# Mutating a minibinder against a Xanthocytophaga lipocalin-like protein

The target is a lipocalin-like domain-containing protein from Xanthocytophaga.

Target sequence: MLIRSLFTVCLLGLVSYVTQAQVSKPVSAQPKITNSNLKLDPKLHVSIAAQSLTGGSRKSWKLTGLTTNGYKRGIDGLCMEDNILILSSDQNANYSEGANVCTKSVSQVNNLKWELSQDNKKLLLSGLPVPTTDNKNAMLGFLLGSEAEITELNDTTLRLKFKATNGYIDGKLDYVTNEVTYTAQ

Starting binder: SEEERKFIYFLLYLIAEALREEAYKERDRYYEMWASGKVDDDEFFDIIFELPSIISELNKVISELEELLNA

The two are predicted to dock like this:
Amino acid sequence: MLIRSLFTVCLLGLVSYVTQAQVSKPVSAQPKITNSNLKLDPKLHVSIAAQSLTGGSRKSWKLTGLTTNGYKRGIDGLCMEDNILILSSDQNANYSEGANVCTKSVSQVNNLKWELSQDNKKLLLSGLPVPTTDNKNAMLGFLLGSEAEITELNDTTLRLKFKATNGYIDGKLDYVTNEVTYTAQ
Amino acid sequence: SEEERKFIYFLLYLIAEALREEAYKERDRYYEMWASGKVDDDEFFDIIFELPSIISELNKVISELEELLNA
Repeated sequence: MLIRSLFTVCLLGLVSYVTQAQVSKPVSAQPKITNSNLKLDPKLHVSIAAQSLTGGSRKSWKLTGLTTNGYKRGIDGLCMEDNILILSSDQNANYSEGANVCTKSVSQVNNLKWELSQDNKKLLLSGLPVPTTDNKNAMLGFLLGSEAEITELNDTTLRLKFKATNGYIDGKLDYVTNEVTYTAQ
Repeated sequence: SEEERKFIYFLLYLIAEALREEAYKERDRYYEMWASGKVDDDEFFDIIFELPSIISELNKVISELEELLNA
């Protein structure tokens, strides 16, 4: 009667990044102004990060990388290679899967909203449909999170880390840790 | 006999637990194979989205066997 005592090393949280949102670009010299703008305002900081996300108006971010459960993969040649996240300065967002759509449970673009968390460390995305028990919207929940940590943000790269949905176990959503890399178009 | 029945339930319980552990290991194998390009996307996503339901069924079987063992 031997029960295998195996350590299940399904351990993916190996990377404990210090979550410092890449702070706004270096600011040019501050002019001296009489009363109105001597303090750095948290809203100014949000505006700089929002400007990187939207290009000041509307910016397309192509999916170029995926790390799931600690396993990294480039996107070129995969079914999701033409997936694009579009972020607009009016806080609208759209997600397009383009012409190459993964064959399983793939959803089309939704009317999404985005916002930054108060500390600019997270991208919040609302309007995402919840996957069903028969895996409807499963791919969308795998590639997008309603709350994602921004692990890199500059004018060319947006990297998001989140709890991605991965089906249901015992009636409850199961999760894996995903990190997606988007490249500015 | 009841003793024989409970022994059979215990063996089935051990098998079900081993299969559940294998389902989790299979998930890790598929992540690794996908990352190294050894399995295509359709197969990877079919398996990754199917394994939770398999684990749920095994959990159900394990729970039923636990009840039978304690009856």

Every structure and outcome here comes from computer prediction, not from laboratory measurement.

## The middle of the binder's second helix

Q: Binder P52 rests against the target's G167 and I169. How does P52T compare with the starting design?

A: It is predicted to bind far worse, and no reliable bound arrangement emerges. Proline's compact ring may fit closely against the glycine, or shape the helix in a way threonine cannot. The starting design remains the template, the best design so far, on which each trial builds.

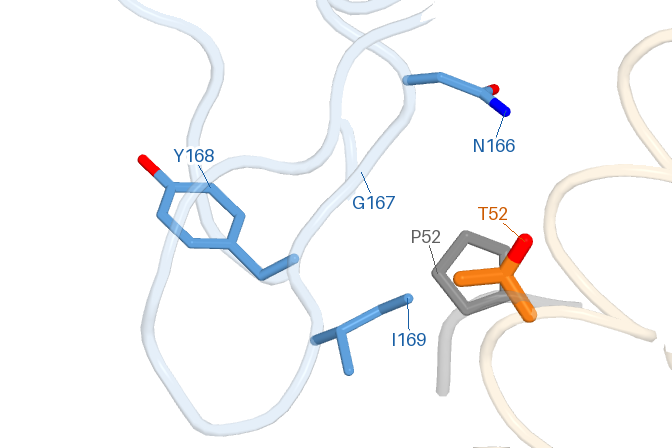
P52T, laid onto the earlier pose, near target G167 and I169, with the old side chain gray, the new one orange and target residues blue. Throughout, dashed lines are the polar contacts of just the one model drawn; the description keeps to bonds found in a majority of the models.

## Both helices and the target's Y71 region

Q: Binder W34 lies against target L66, T68 and R73 and hydrogen-bonds to R73 through its own backbone, while L58 has no stable partner. What do W34F and L58F do together?

A: Computed binding goes up, and the pair enters the template. F34 keeps its links to R73 and trades L66 and T68 for L78, while F58 reaches the target's F7, L11 and L14. The binder shifts, bringing its L19, Y31 and F44 against target C10, V176 and F142, respectively, and breaking its D42 hydrogen bond to T103. Wider hydrophobic contact may explain the gain, but neither mutation can be credited alone.

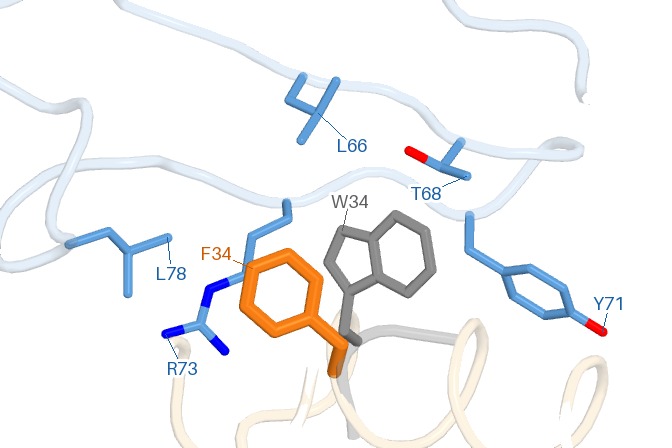
W34F with target L66, T68, R73 and L78.

Q: Binder A35, in the first helix, touches target Y71. What happens with A35S?

A: Predicted binding is about the same, so alanine stays. Serine keeps the Y71 contact and adds a hydrogen bond to the target's K72 backbone, which may only repay the cost of taking its hydroxyl out of water.

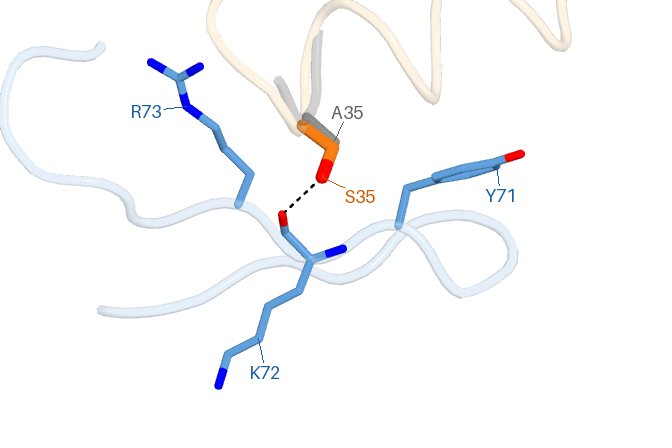
A35S with target Y71, K72 and R73.

## The two ends of the second helix

Q: Binder D41 sits against target L78 and C79 and hydrogen-bonds to the C79 backbone. How does D41N fare?

A: It is expected to hurt badly and is dropped. N41 retains only L78, and the binder's F44 and F45 lose touch with target F142 and C79, respectively. A charged carboxylate accepts backbone hydrogen bonds more strongly than a neutral amide, so aspartate probably holds this end of the helix in place.

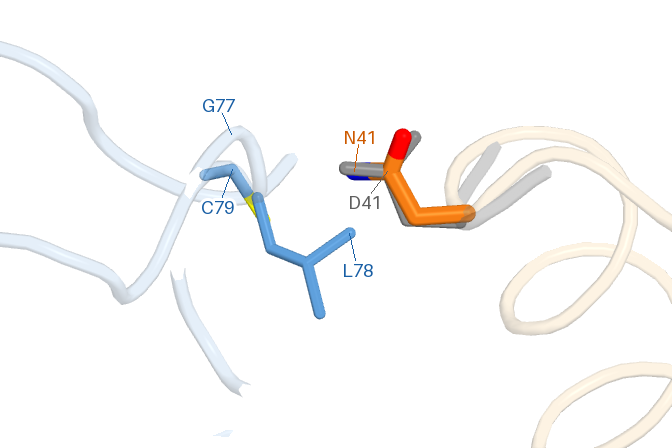
D41N with target G77, L78 and C79.

Q: Toward the helix's far end, binder E64 leans on target V18. What about E64D?

A: Computed binding hardly moves, and the template is unchanged. The shorter aspartate has no lasting target contact, suggesting that the V18 contact contributes little.

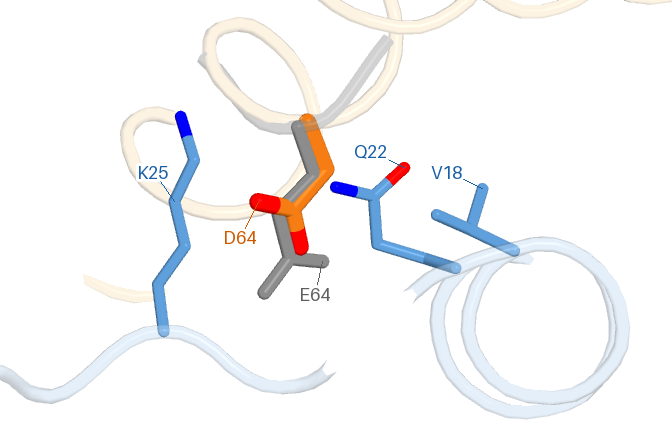
E64D with target V18, Q22 and K25.

Q: In the template, binder D42 only grazes target T103. What is the effect of D42Q?

A: The variant is an equally good predicted binder and is not kept. Glutamine finds no regular partner. Unlike its neighbor D41, this position seems not to need a charge.

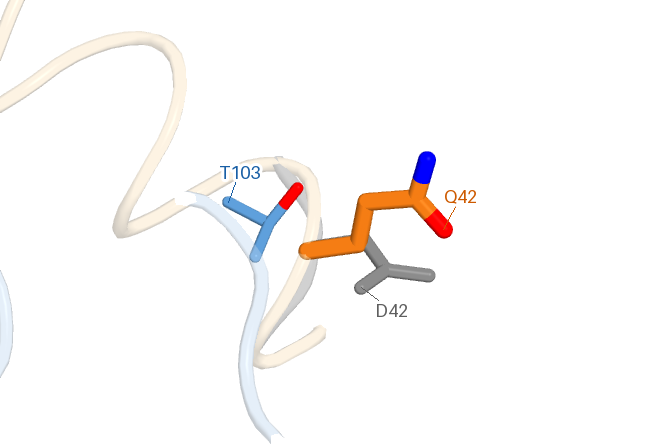
D42Q near target T103.

## The face toward the target's N166–D170

Q: Binder I48 brushes target N166, and S56 hydrogen-bonds to the backbone of target Y168 and D170. How do I48S and S56M perform together?

A: The pair is a much poorer predicted binder, with no dependable placement on the target, and is discarded. Methionine lacks the hydroxyl for those backbone bonds, while serine at 48 removes hydrophobic bulk. Either change, or both, could be responsible.

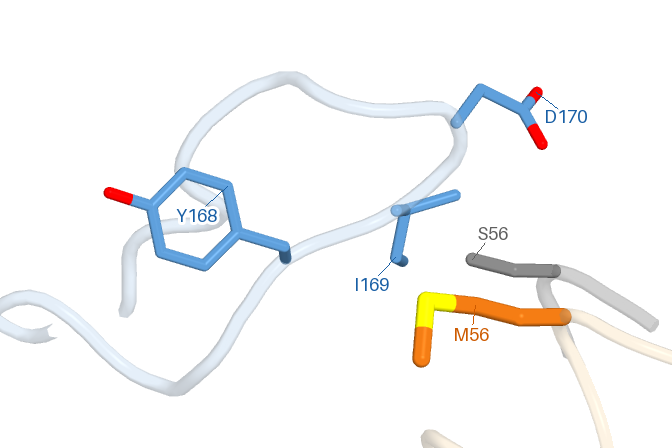
S56M, laid onto the earlier pose, with target Y168, I169 and D170.

## Contacts with the target's N-terminal stretch

Q: Binder L19, in the first helix, touches target C10, and D46, in the second, forms a salt bridge with target R4. What follows from L19V with D46W?

A: Computed binding falls sharply, the complex cannot be modelled with confidence, and both are left behind. Tryptophan removes a charge pair and adds considerable bulk, while valine is shorter than leucine and less suited to a helix. The trial cannot separate these possible causes.

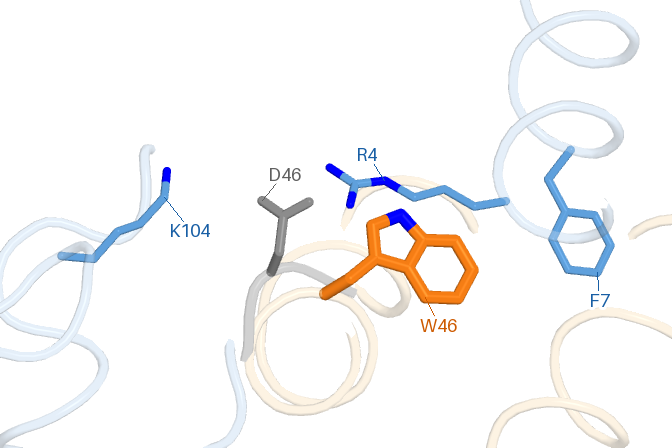
D46W with target R4, F7 and K104.

Q: Binder E26 lies against target I3 and F7, and E67 hydrogen-bonds to target Q22. What do E26I and E67K do?

A: They make no real difference to predicted binding and are not adopted. Neither new residue holds a target contact. The binder shifts, its P52 meeting target Y168 and its L19 leaving C10. The glutamates' contacts therefore look dispensable.

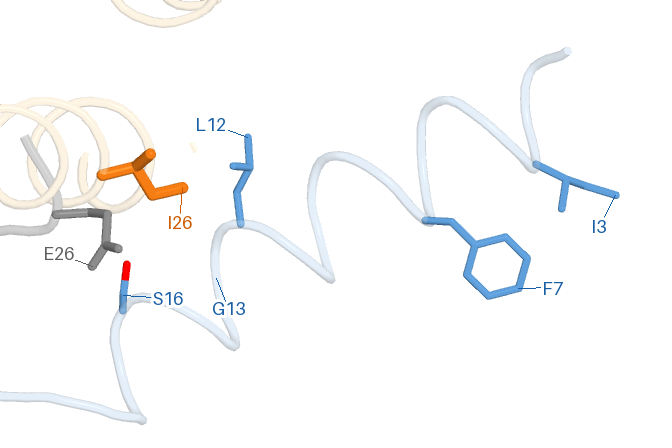
E26I with target I3, F7 and L12.

Q: In the second helix, binder E57 touches target L11, and L65 touches V18. How does E57R with L65F turn out?

A: Computed binding stays level, so the template stands. R57 still meets L11, F65 spreads across target L14, Y17 and V18, and binder D28 gains a hydrogen bond to target Y71. The added contacts do not explain the flat result.

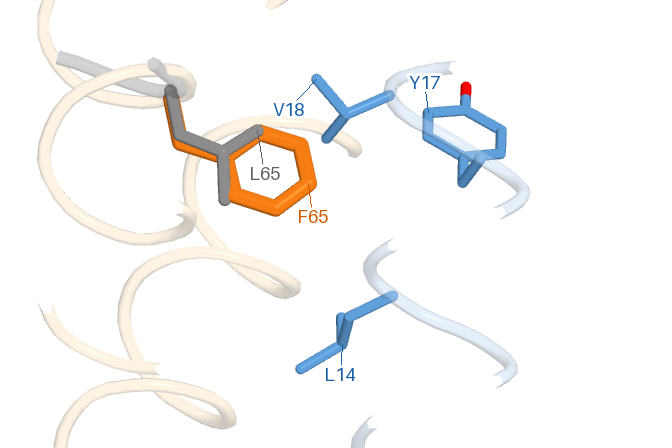
L65F with target L14, Y17 and V18.

## The target's L78 and C79

Q: Binder D41 still touches target L78 and C79 and bonds to the C79 backbone. What does D41E do?

A: It is predicted to bind about as well, and aspartate is retained. Glutamate preserves those interactions, although binder F45 loses contact with C79. Set beside D41N, this suggests that negative charge matters more here than side-chain length.

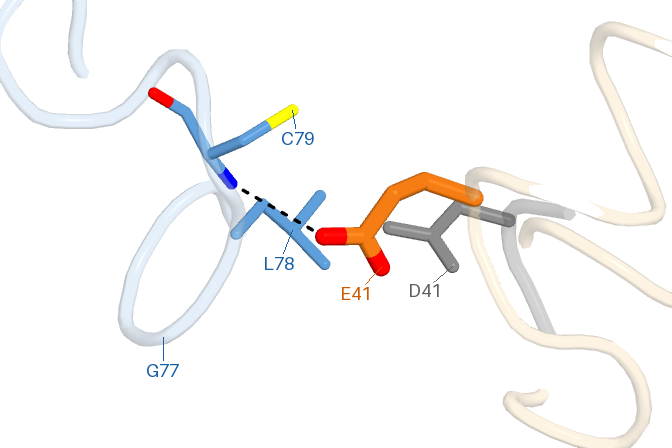
D41E with target G77, L78 and C79.

## Hydrophobic residues near the target's C10–V15

Q: Binder V61, in the second helix, rests on target V15. What comes of V61I?

A: It is expected neither to help nor to hurt, and valine stays. Isoleucine meets target L14 instead, apparently exchanging one hydrophobic contact for a similar one.

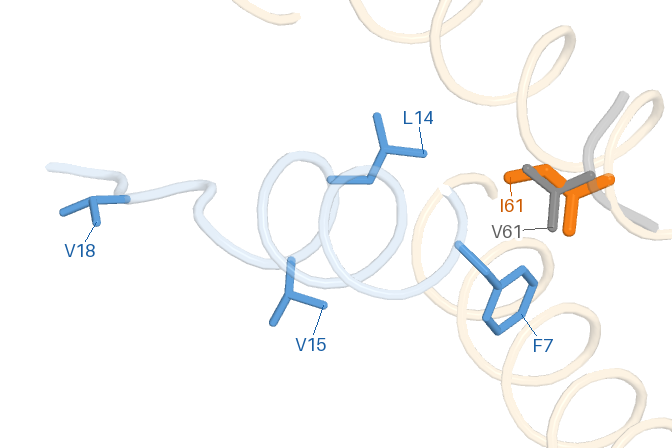
V61I with target L14, V15 and V18.

Q: Binder L19 contacts target C10. How does L19W compare?

A: Predicted binding is essentially unchanged, and the mutation is not carried forward. Tryptophan covers target L6 and F7 as well as C10. There seems to be room for a large ring, but little reward for it.

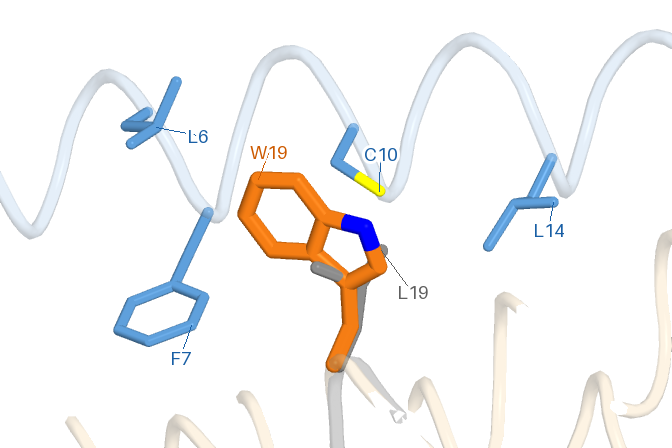
L19W with target L6, F7 and C10.

## The target's backbone at Y168–D170

Q: Binder S56 hydrogen-bonds to the backbone of target Y168 and D170. What happens with S56T?

A: This variant is a better predicted binder and becomes the template. T56 keeps the bond to D170 but not the one to Y168, so the contacts alone do not account for the gain. Its extra methyl group may help orient the hydroxyl or fill a small gap.

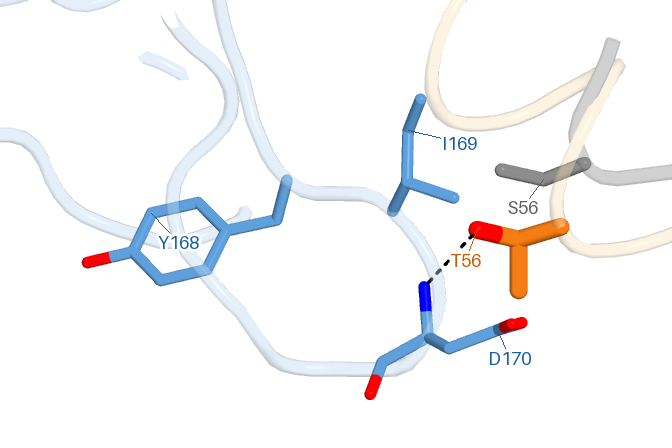
S56T with target Y168, I169 and D170.

## The target's Y71 and the binder's C-terminal end

Q: Binder E32 and A35 both lie against target Y71. What is the result of E32K with A35S?

A: Computed binding holds steady, and neither is kept. Both new residues touch Y71, and serine again bonds to the target's K72 backbone. Position 32 probably meets the ring with its carbon chain, which glutamate and lysine both supply.

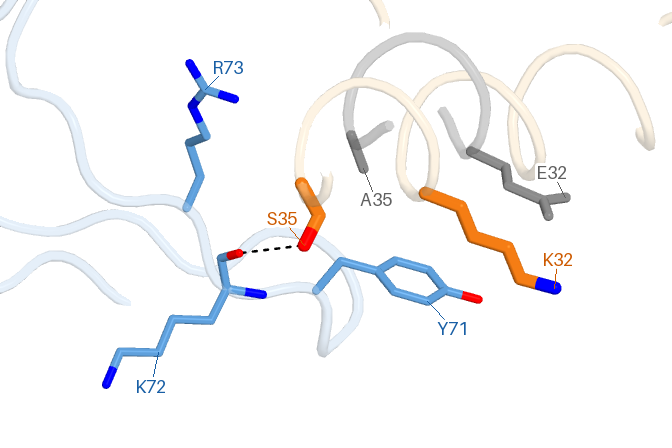
E32K and A35S with target Y71, K72 and R73.

Q: In the current template, binder L65 has no consistent target partner. What does L65F do alone?

A: It leaves predicted binding much as it was, and leucine remains. Phenylalanine finds no stable partner either. Its contacts from the trial with E57R do not recur, suggesting that this end of the binder is only loosely engaged.

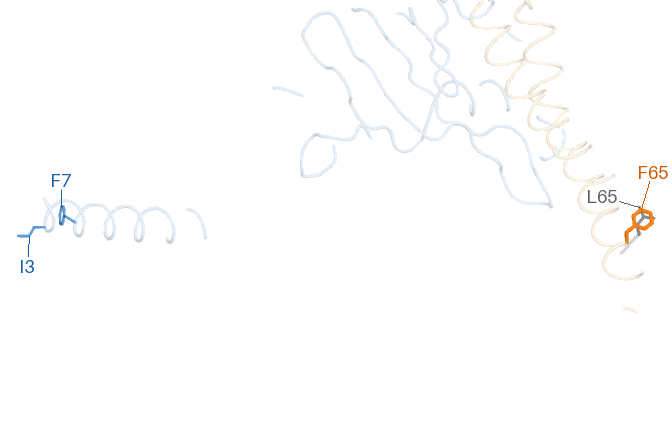
L65F with target I3 and F7.

## The resulting interface

The best design overall carries W34F, L58F and S56T. It is predicted to bind far better than the starting design, and its interface is modelled with confidence.

Final binder: SEEERKFIYFLLYLIAEALREEAYKERDRYYEMFASGKVDDDEFFDIIFELPSIITEFNKVISELEELLNA

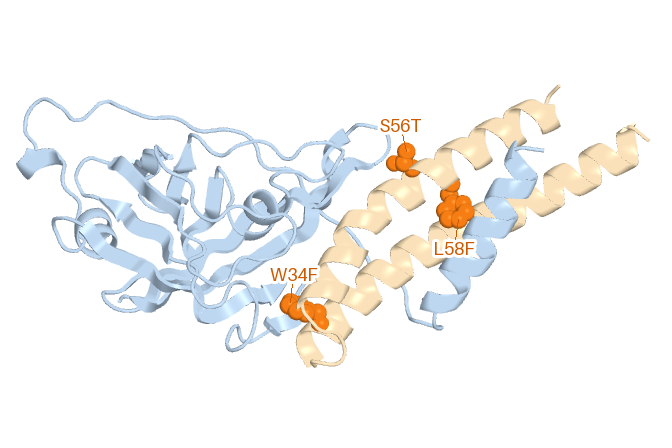
The whole final complex, with the target pale blue, the binder pale orange and the side chains that differ from the start as orange spheres.

## What the predictions favor

At binder position 41, the predictions favor a carboxylate, aspartate or glutamate, facing the target's C79 backbone. They favor proline at 52 against target G167, and a small hydroxyl side chain at 56, preferably threonine, bonding to the D170 backbone. Phenylalanines at 34 and 58 are favored as a pair, the first against target R73 and L78, the second against L14.

The modelled interface also has a hydrophobic center, where binder F44, F45, I48 and F49 gather around target F142, with F45 and F49 also reaching M139. Binder Y24 and I55 meet target I169, and Y31 lies against T68, N69, Y71 and V176 while hydrogen-bonding to N166. Binder R27 pairs with target D174, and N59 bonds to D170. None of these positions was mutated alone, so their roles are inferred from the structure.

The predictions argue against asparagine at 41, threonine at 52, and the combinations I48S with S56M and L19V with D46W. The substitutions tried at binder positions 26, 32, 35, 42, 57, 61, 64, 65 and 67, like tryptophan at 19, change computed binding little even when they add contacts. What this target appears to reward is a well-fitted hydrophobic face held in place by hydrogen bonds to its backbone.